Substitutions in a minibinder against a DUF1491 family protein

The binder covers a mixed surface on a DUF1491 family protein from Aristophania vespae: exposed strands bearing hydrophobic side chains, flanked by helices and edged with charged and polar groups. The structures and binding outcomes described here all come from computation, and none from experiment.

Target sequence: MAYGLKAGLWVRATLRRFNQNGDSALIVKKGDENAGVIFILLTDQQQRSAILQETGHVWRRHNFEADSAHAYAEKIDSFFKKQIRFDPDLWIIEISVKNIDHPLETLLDTRKLAE

Starting binder, 94 residues: MDEERAREVAKSISEVLGEALKDKNSPFKGLYYDPKEKEFIIVTKNFARRGLPPISLSLEELKDSVEVMLAGFDEETREELRKLLEELEKAFKA

Structure prediction before any mutation:
């Protein structure tokens, strides 16, 4: 399985596009420029959060149930602390969206080529 | 390195970013200079509250992070931030 783009290039192009469209998008943690796995933290206007994880051919969505922005932040922190322990070369980017229930991952390309 | 100038410029960048992002539902809370590590810290709502070590950025990593944000800003704000990044680099090399 091969990557179509290096991780750093994909991240910068993608965040530039979101910012151009009026969404707030920023890098929270740099990972390996070539092959670092990309995680996208989504936050919506209701202060809910979800995480998209780059896998082979798709983006895996992780949903959280929480009653407040603080409770979401605790779950997000715990999630990434665990992931970074397994793979310190991962990327974390953060994107503000209107509604996390919209399946943004269906509109994202992946870096990995099919086959 | 002119450390006090670097801290001042980092604060100015933080204020410009904060103002430009206040109406965008941004998770951005601030940018800070860490003089002990000579690195920069971008603080967001999701990472500021937990007592974890902040994710630190080198000068070059900070420049990369700001550059991707510029696409969402008007030309005047972009120019101001680019000038501040140049001033920050000068302070680092002083």
């Amino acid at each position: 399985m091969a990557y179509g783009l290096k991780a750093g290039l994909w991240v910068r192009a993608t965040l530039r596009r979101f910012n151009q469209n009026g969404d707030s998008a920023l890098i929270v943690k740099k990972g390996d420029e070539n092959a670092g796995v990309i995680f996208i933290l989504l936050t919506d206007q209701q202060q809910r959060s979800a995480i998209l994880q780059e896998t082979g051919h798709v983006w895996r969505r992780h949903n959280f149930e929480a009653d407040s922005a603080h409770a979401y932040a605790e779950k997000i922190d715990s999630f990434f602390k665990k992931q970074i322990r397994f793979d310190p070369d991962l990327w974390i980017i953060e994107i503000s969206v209107k509604n996390i229930d919209h399946p943004l991952e269906t509109l994202l390309d992946t870096r990995k080529l099919a086959e | 390195m002119d450390e006090e100038r670097a801290r001042e410029v980092a604060k100015s960048i933080s204020e410009v970013l904060g103002e430009a992002l206040k109406d965008k539902n941004s998770p951005f809370k601030g940018l800070y200079y860490d003089p002990k590590e000579k690195e920069f810290i971008i603080v967001t709502k999701n990472f500021a509250r937990r007592g974890l070590p902040p994710i630190s950025l080198s000068l070059e990593e900070l420049k990369d992070s700001v550059e991707v944000m510029l696409a969402g800003f008007d030309e005047e704000t972009r120019e101001e931030l680019r000038k501040l990044l140049e001033e920050l680099e000068k302070a680092f090399k002083a």

At the start, the binder's loop residue F47 rests on target V28, L41, F80 and I92, while another binder loop lies near target S24 and L26. The binder's second helix runs from target K30 to target R12, L15, R16, N19 and Q20. Each round alters the current lead, initially the starting design, and is compared with it.

Round 1. What happens when F47Y, I55P and G72L are made together? Prediction: The variant scores below the starting design, which stays. It has no reliable pose, so its contacts are unknown. Tyrosine adds a hydroxyl to a ring that sat among hydrophobic target residues, proline removes a backbone NH from the third strand beside target V28 and K29, and leucine adds bulk to the second helix near target N19. Any of these could be responsible.

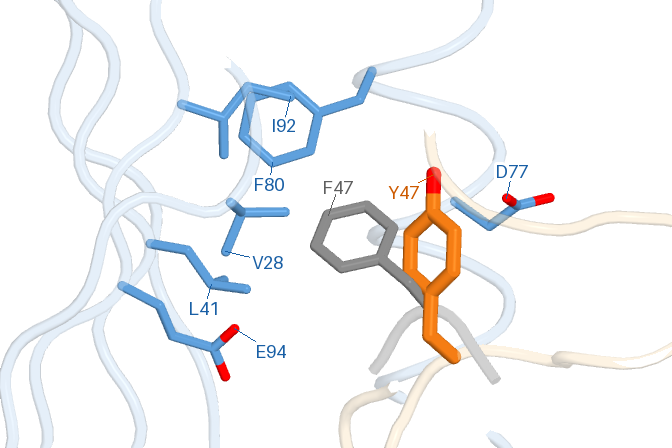
F47Y, with the variant laid onto the earlier pose near target V28, L41, F80 and I92; close-ups show the old side chain in gray, the new one in orange and target residues in blue. Dashes in these pictures mark polar contacts in a single prediction; the discussion ignores those that don't recur across predictions.

Round 2. How does T44H fare in the binder's second strand? Prediction: It is expected to reduce affinity and is dropped. Threonine forms a hydrogen bond with target E94, whereas the histidine variant cannot be placed with confidence. The larger ring may fit poorly here.

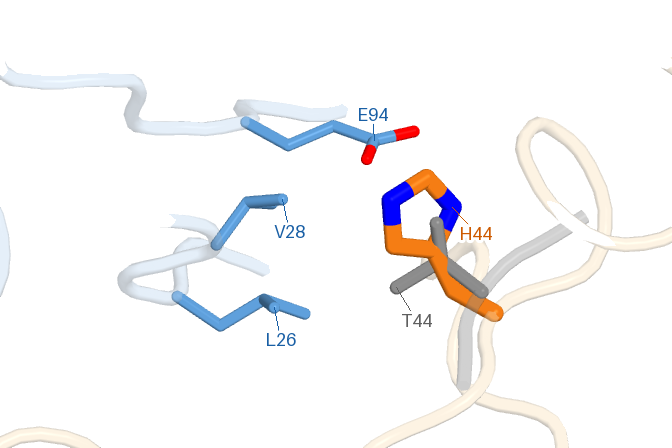
T44H, with the variant laid onto the earlier pose beside target L26, V28 and E94.

Round 3. What do S26R and E61K do as a pair? Prediction: The modelled interaction gets much weaker, and the lead is unchanged. Binder S26, in a loop, had a hydrogen bond to target S24, and E61, in the second helix, lay against target K30. No dependable pose emerges. Lysine might repel target K30, or arginine might crowd the loop.

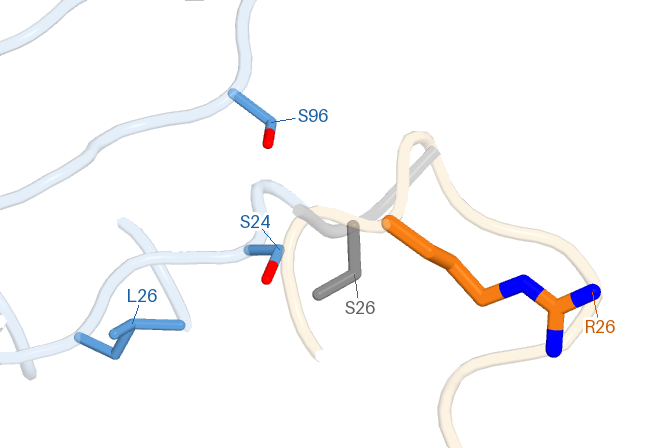
S26R near target S24, L26 and S96.

Round 4. What about K24D with E61R? Prediction: Predicted affinity decreases sharply, so neither is kept. The binder's loop residue K24 only grazed target S24, and the variant's placement is uncertain. As in round 3, a positive charge replaces the glutamate beside target K30. Repulsion would fit both results, although neither round isolates it.

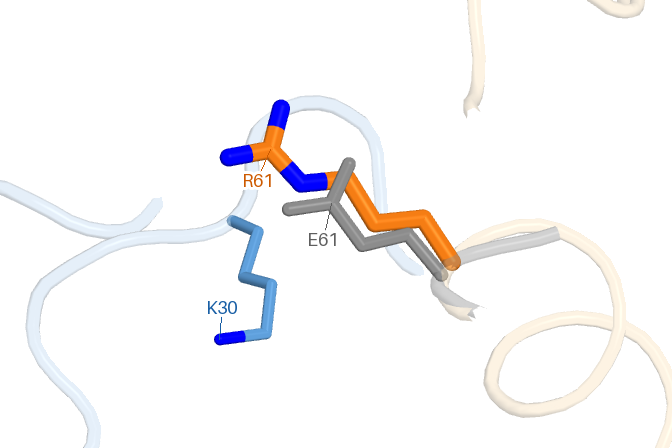
E61R beside target K30.

Round 5. Where does S65N with F92A leave the design? Prediction: It scores above the starting design and becomes the current lead. In the second helix, serine scarcely reached target I27, while the longer asparagine packs against it and hydrogen-bonds to its backbone. Binder position 92, in the third helix, has no lasting target contact either way. The new bond is a plausible but unproven cause, and the gain comes despite binder T44, N46 and I55 losing contact with target E94, L41 and K29, respectively.

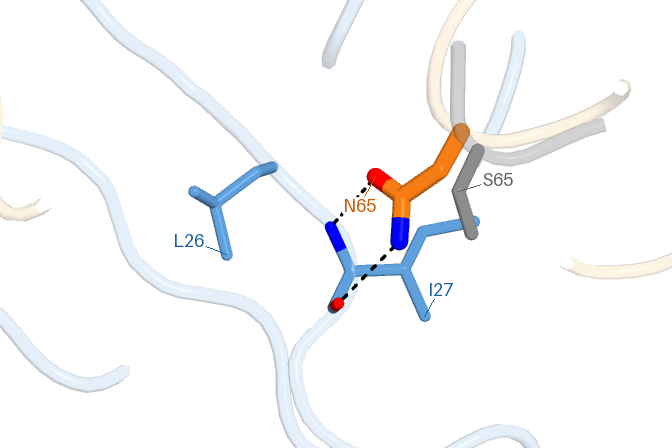
S65N beside target L26 and I27.

Round 6. What is the effect of V68L in the second helix? Prediction: It is predicted to impair binding and is set aside. Valine sits against target R12, L15 and R16, with a backbone hydrogen bond to target N19. Leucine keeps that packing and also reaches target I27, but lacks the bond in this model. The longer side chain may sit less comfortably despite touching more of the target.

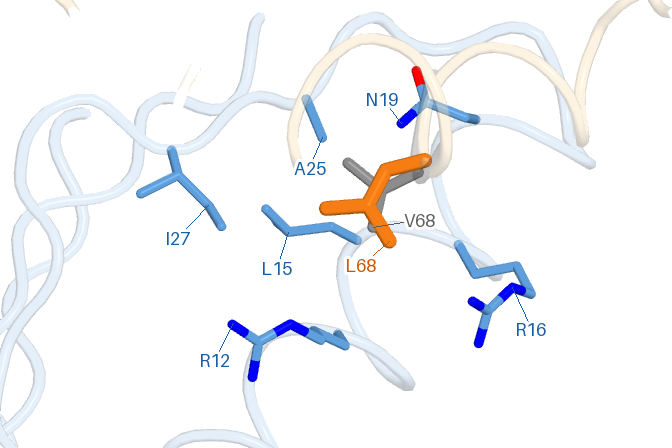
V68L among target R12, L15, R16, N19 and I27.

Round 7. How does V68L do alongside N46F? Prediction: The pair scores below the current lead, which stands. In its loop, binder N46 was only loosely touching target T43 and E94, and phenylalanine instead settles against target A73 and I76. Binder L68 again reaches target I27, this time keeping the bond to target N19. The contacts do not explain the decline, and because V68L scores lower by itself, little can be concluded about N46F.

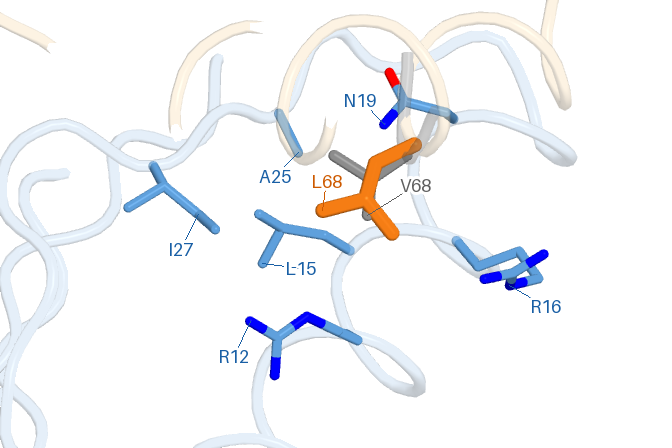
V68L, from the variant with N46F, near target R12, L15, R16 and I27.

Round 8. What follows from E61W? Prediction: The modelled interaction gets weaker, and the glutamate is retained. Tryptophan still meets target K30 and spreads onto target I27 and W91, but binder M69 loses its contact with target L26. The large ring may shift the helix, and it also removes a negative charge beside the target's lysine.

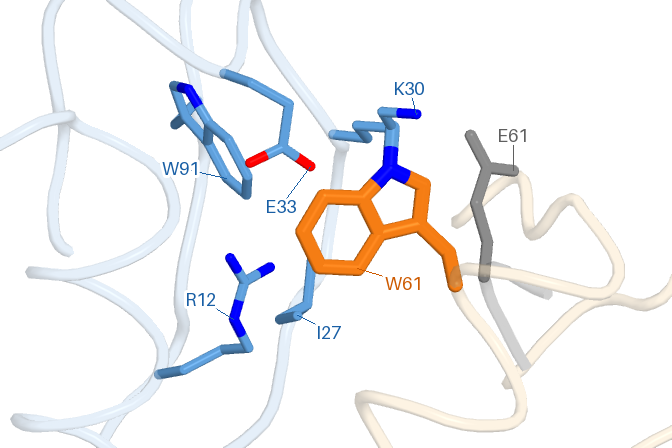
E61W near target I27, K30 and W91.

Round 9. How does G72N compare with the current lead? Prediction: It is expected to reduce affinity greatly and is discarded. This second-helix glycine just brushes target N19 and Q20, and asparagine leaves the complex without a trustworthy pose. There may be little room for a side chain, or the backbone may need glycine's freedom.

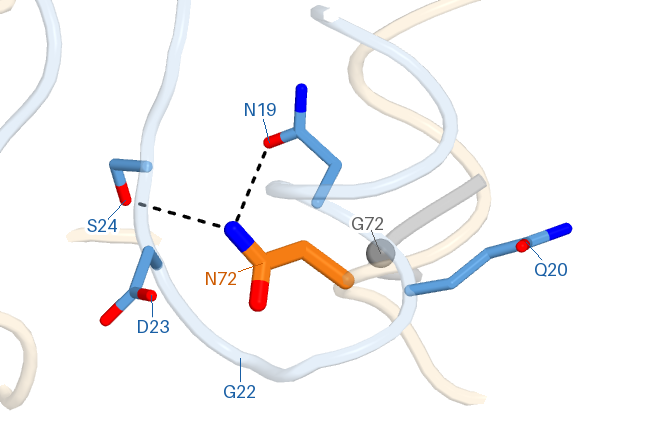
G72N near target N19 and Q20.

Round 10. What comes of pairing L52M with V68L? Prediction: Predicted affinity decreases, and the lead remains as it was. At binder loop position 52, leucine lay against target D77, while methionine meets target A73. Binder L68 adds target I27 to valine's contacts and keeps the bond to target N19. V68L could account for the decline, leaving the effect of methionine unresolved.

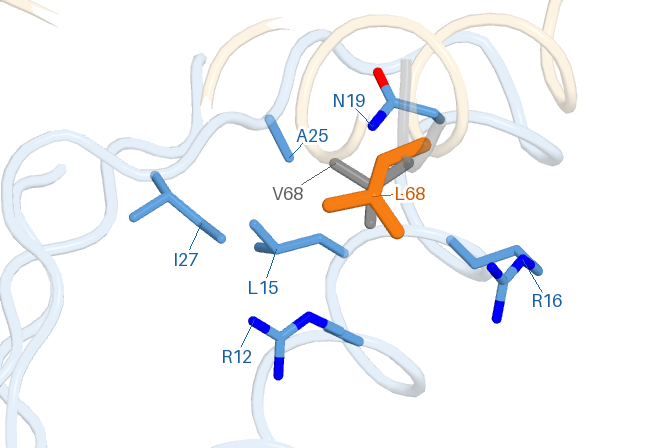
V68L, from the variant with L52M, near target R12, L15, R16 and I27.

Round 11. What does G72P do? Prediction: It scores far below the current lead and is not adopted. Glycine's light touch on target N19 and Q20 gives way to an uncertain pose. Proline adds bulk and restricts the backbone, so this result, like the one for asparagine, suggests a need for a very small or flexible residue.

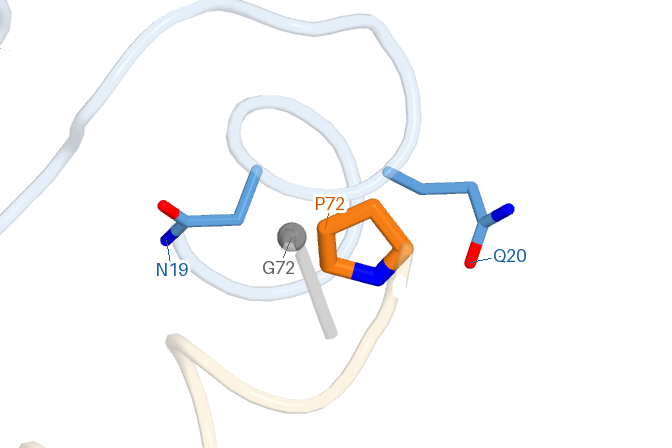
G72P beside target N19 and Q20.

Round 12. How do N25E and V68A fare together? Prediction: They are predicted to impair binding severely, and both are dropped. Binder N25, in a loop, rested on target Q45 and hydrogen-bonded to the backbone of target V97. The new contacts cannot be read reliably. Glutamate lacks asparagine's side-chain donor, and alanine offers less surface to target R12, L15 and R16, so either could contribute.

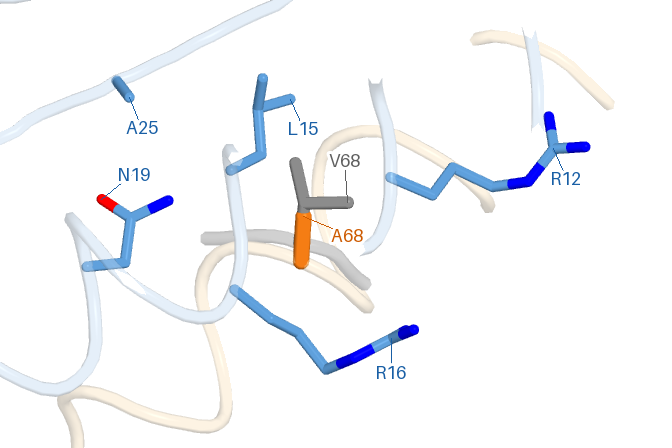
V68A near target R12, L15, R16 and N19.

Round 13. What is the result of L21Y in the binder's first helix? Prediction: It is expected to enhance affinity and is carried forward. Leucine had no persistent target contact, and tyrosine only skims target S24. So faint a contact hardly explains the gain, though the ring might help support the adjacent binder loop.

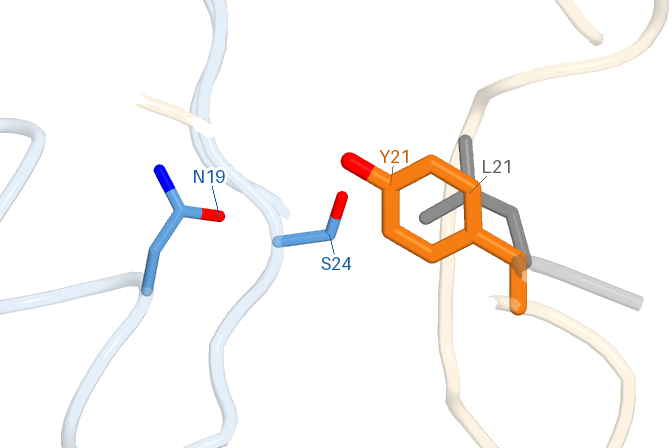
L21Y near target N19 and S24.

Round 14. What happens with G30H, L52M and P54A combined? Prediction: The modelled interaction gets stronger, and all three enter the current lead. Binder M52 keeps leucine's contact with target D77 and extends to target I76, a suitable partner for a flexible hydrophobic chain. Binder positions 30 and 54, in the first and third strands, have no consistent target contact before or after. They could act through the binder's fold, so the credit cannot be assigned.

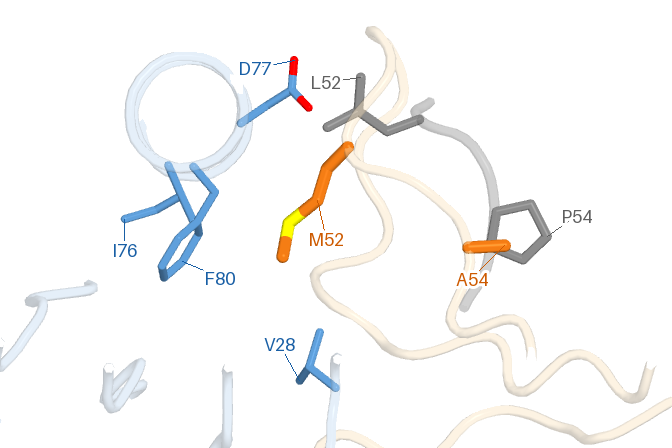
L52M and P54A near target V28, I76, D77 and F80, with the old binder laid onto the new pose.

Round 15. How does N46F do when paired with L57K? Prediction: Predicted affinity increases, and this variant takes the lead. Binder N46, which hydrogen-bonds to target T43 and E94 in the preceding model, gives way to a ring resting on target T43 and Q47. Binder loop position 57 stays clear of the target. Elsewhere, binder F47 gains target I76, A54 takes over packing on target V28 from I55, and I55 forms a backbone-to-backbone hydrogen bond with that same valine. This resettling may help, but the two substitutions cannot be separated.

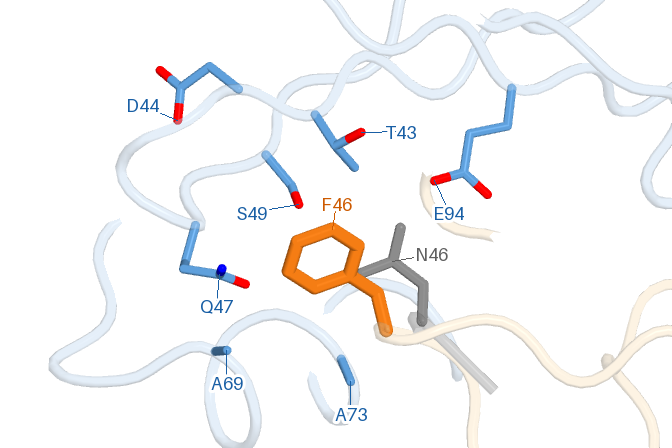
N46F near target T43, Q47 and E94.

Round 16. What does V68L do in this newer background? Prediction: It scores below the current lead, so valine stays. Leucine keeps the contacts with target L15 and R12 and the bond to target N19, and adds target R16. However, binder F47 loses target I76, and I55 loses its backbone bond to target V28. Every variant with L68 has scored lower, suggesting that the extra length disturbs how the binder sits.

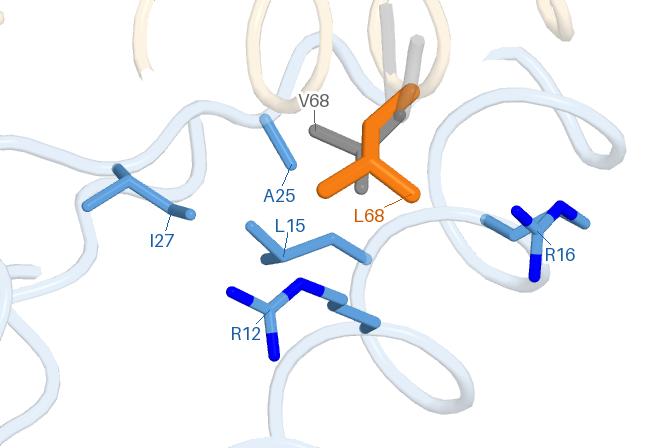
V68L beside target R12, L15 and R16.

Round 17. What is the outcome of M52K, A54M and A71E? Prediction: Together they are expected to reduce affinity, and none is kept. Binder M52 lightly touched target V28, D77 and F80, whereas lysine finds no stable partner. Binder M54 only grazes target V28 and D77, where alanine packed on the valine. In the second helix, E71 keeps alanine's contact with target R16 and turns packing on target Q20 into a hydrogen bond. Binder R50 also gains a salt bridge to target D77, and P27 reaches target S24. Poorer hydrophobic packing may outweigh these additions, though no single cause is isolated.

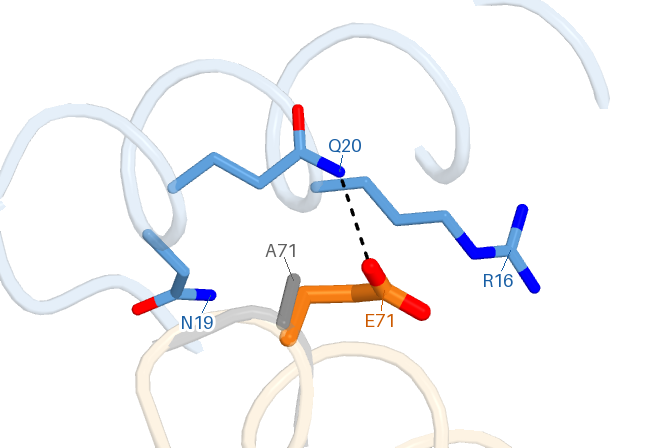
A71E near target R16, N19 and Q20.

Round 18. What does F46L change? Prediction: It is predicted to improve binding and is adopted. Phenylalanine lay on the polar target residues T43 and Q47, while leucine nestles against target L41, A73 and I76. Binder F47 leaves target L41 and gains target A73 and D77, P27 gains target S24, and I55 loses its backbone bond to target V28. The smaller, branched side chain probably suits this hydrophobic patch better than the ring does.

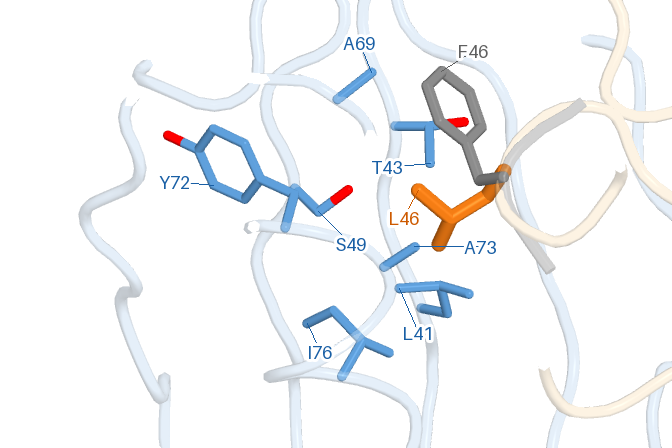
F46L among target L41, T43, A73 and I76.

The round 18 design is the best overall, scoring far above the start with a confidently predicted interface. It carries L21Y, G30H, N46L, L52M, P54A, L57K, S65N and F92A.

Final sequence: MDEERAREVAKSISEVLGEAYKDKNSPFKHLYYDPKEKEFIIVTKLFARRGMPAISKSLEELKDNVEVMLAGFDEETREELRKLLEELEKAAKA

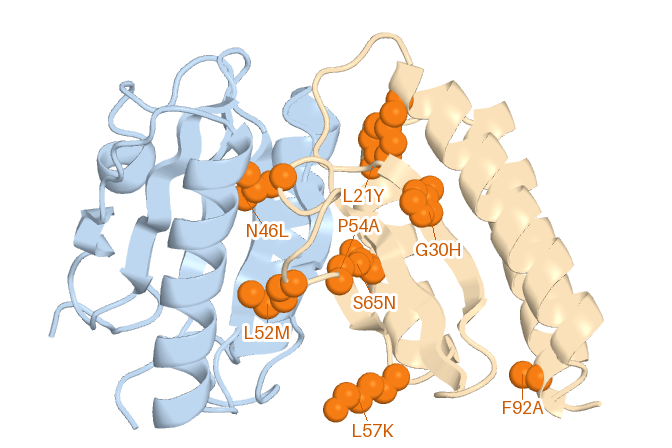
The whole final complex, with the target in pale blue, the binder in pale orange and the side chains that differ from the start as orange spheres.

For this target, the predictions favor hydrophobic side chains of well-matched size over the strands and adjoining helix. Binder L46 covers target L41, A73 and I76, with F47 alongside it. Binder M52 lies on target V28, F80 and I92 in the final model, and A54 also meets target V28. In the other loop, binder P27 covers target S24, L26 and E94, while N25 bonds to the backbone of target V97.

Along the binder's second helix, the predictions favor glutamate at 61 beside target K30, valine at 68 against target R12 and L15, and glycine at 72. Binder N65 supplies a hydrogen bond to the backbone of target I27, with M69 and A71 packing nearby. The clearest substitutions to avoid are T44H, E61W, V68L, G72N and G72P, and positive charge at binder position 61 is suspect, though never tried alone. Tyrosine at binder position 21 is favored despite its minimal contact, a reminder that modelled affinity does not simply follow how much of the target a residue touches.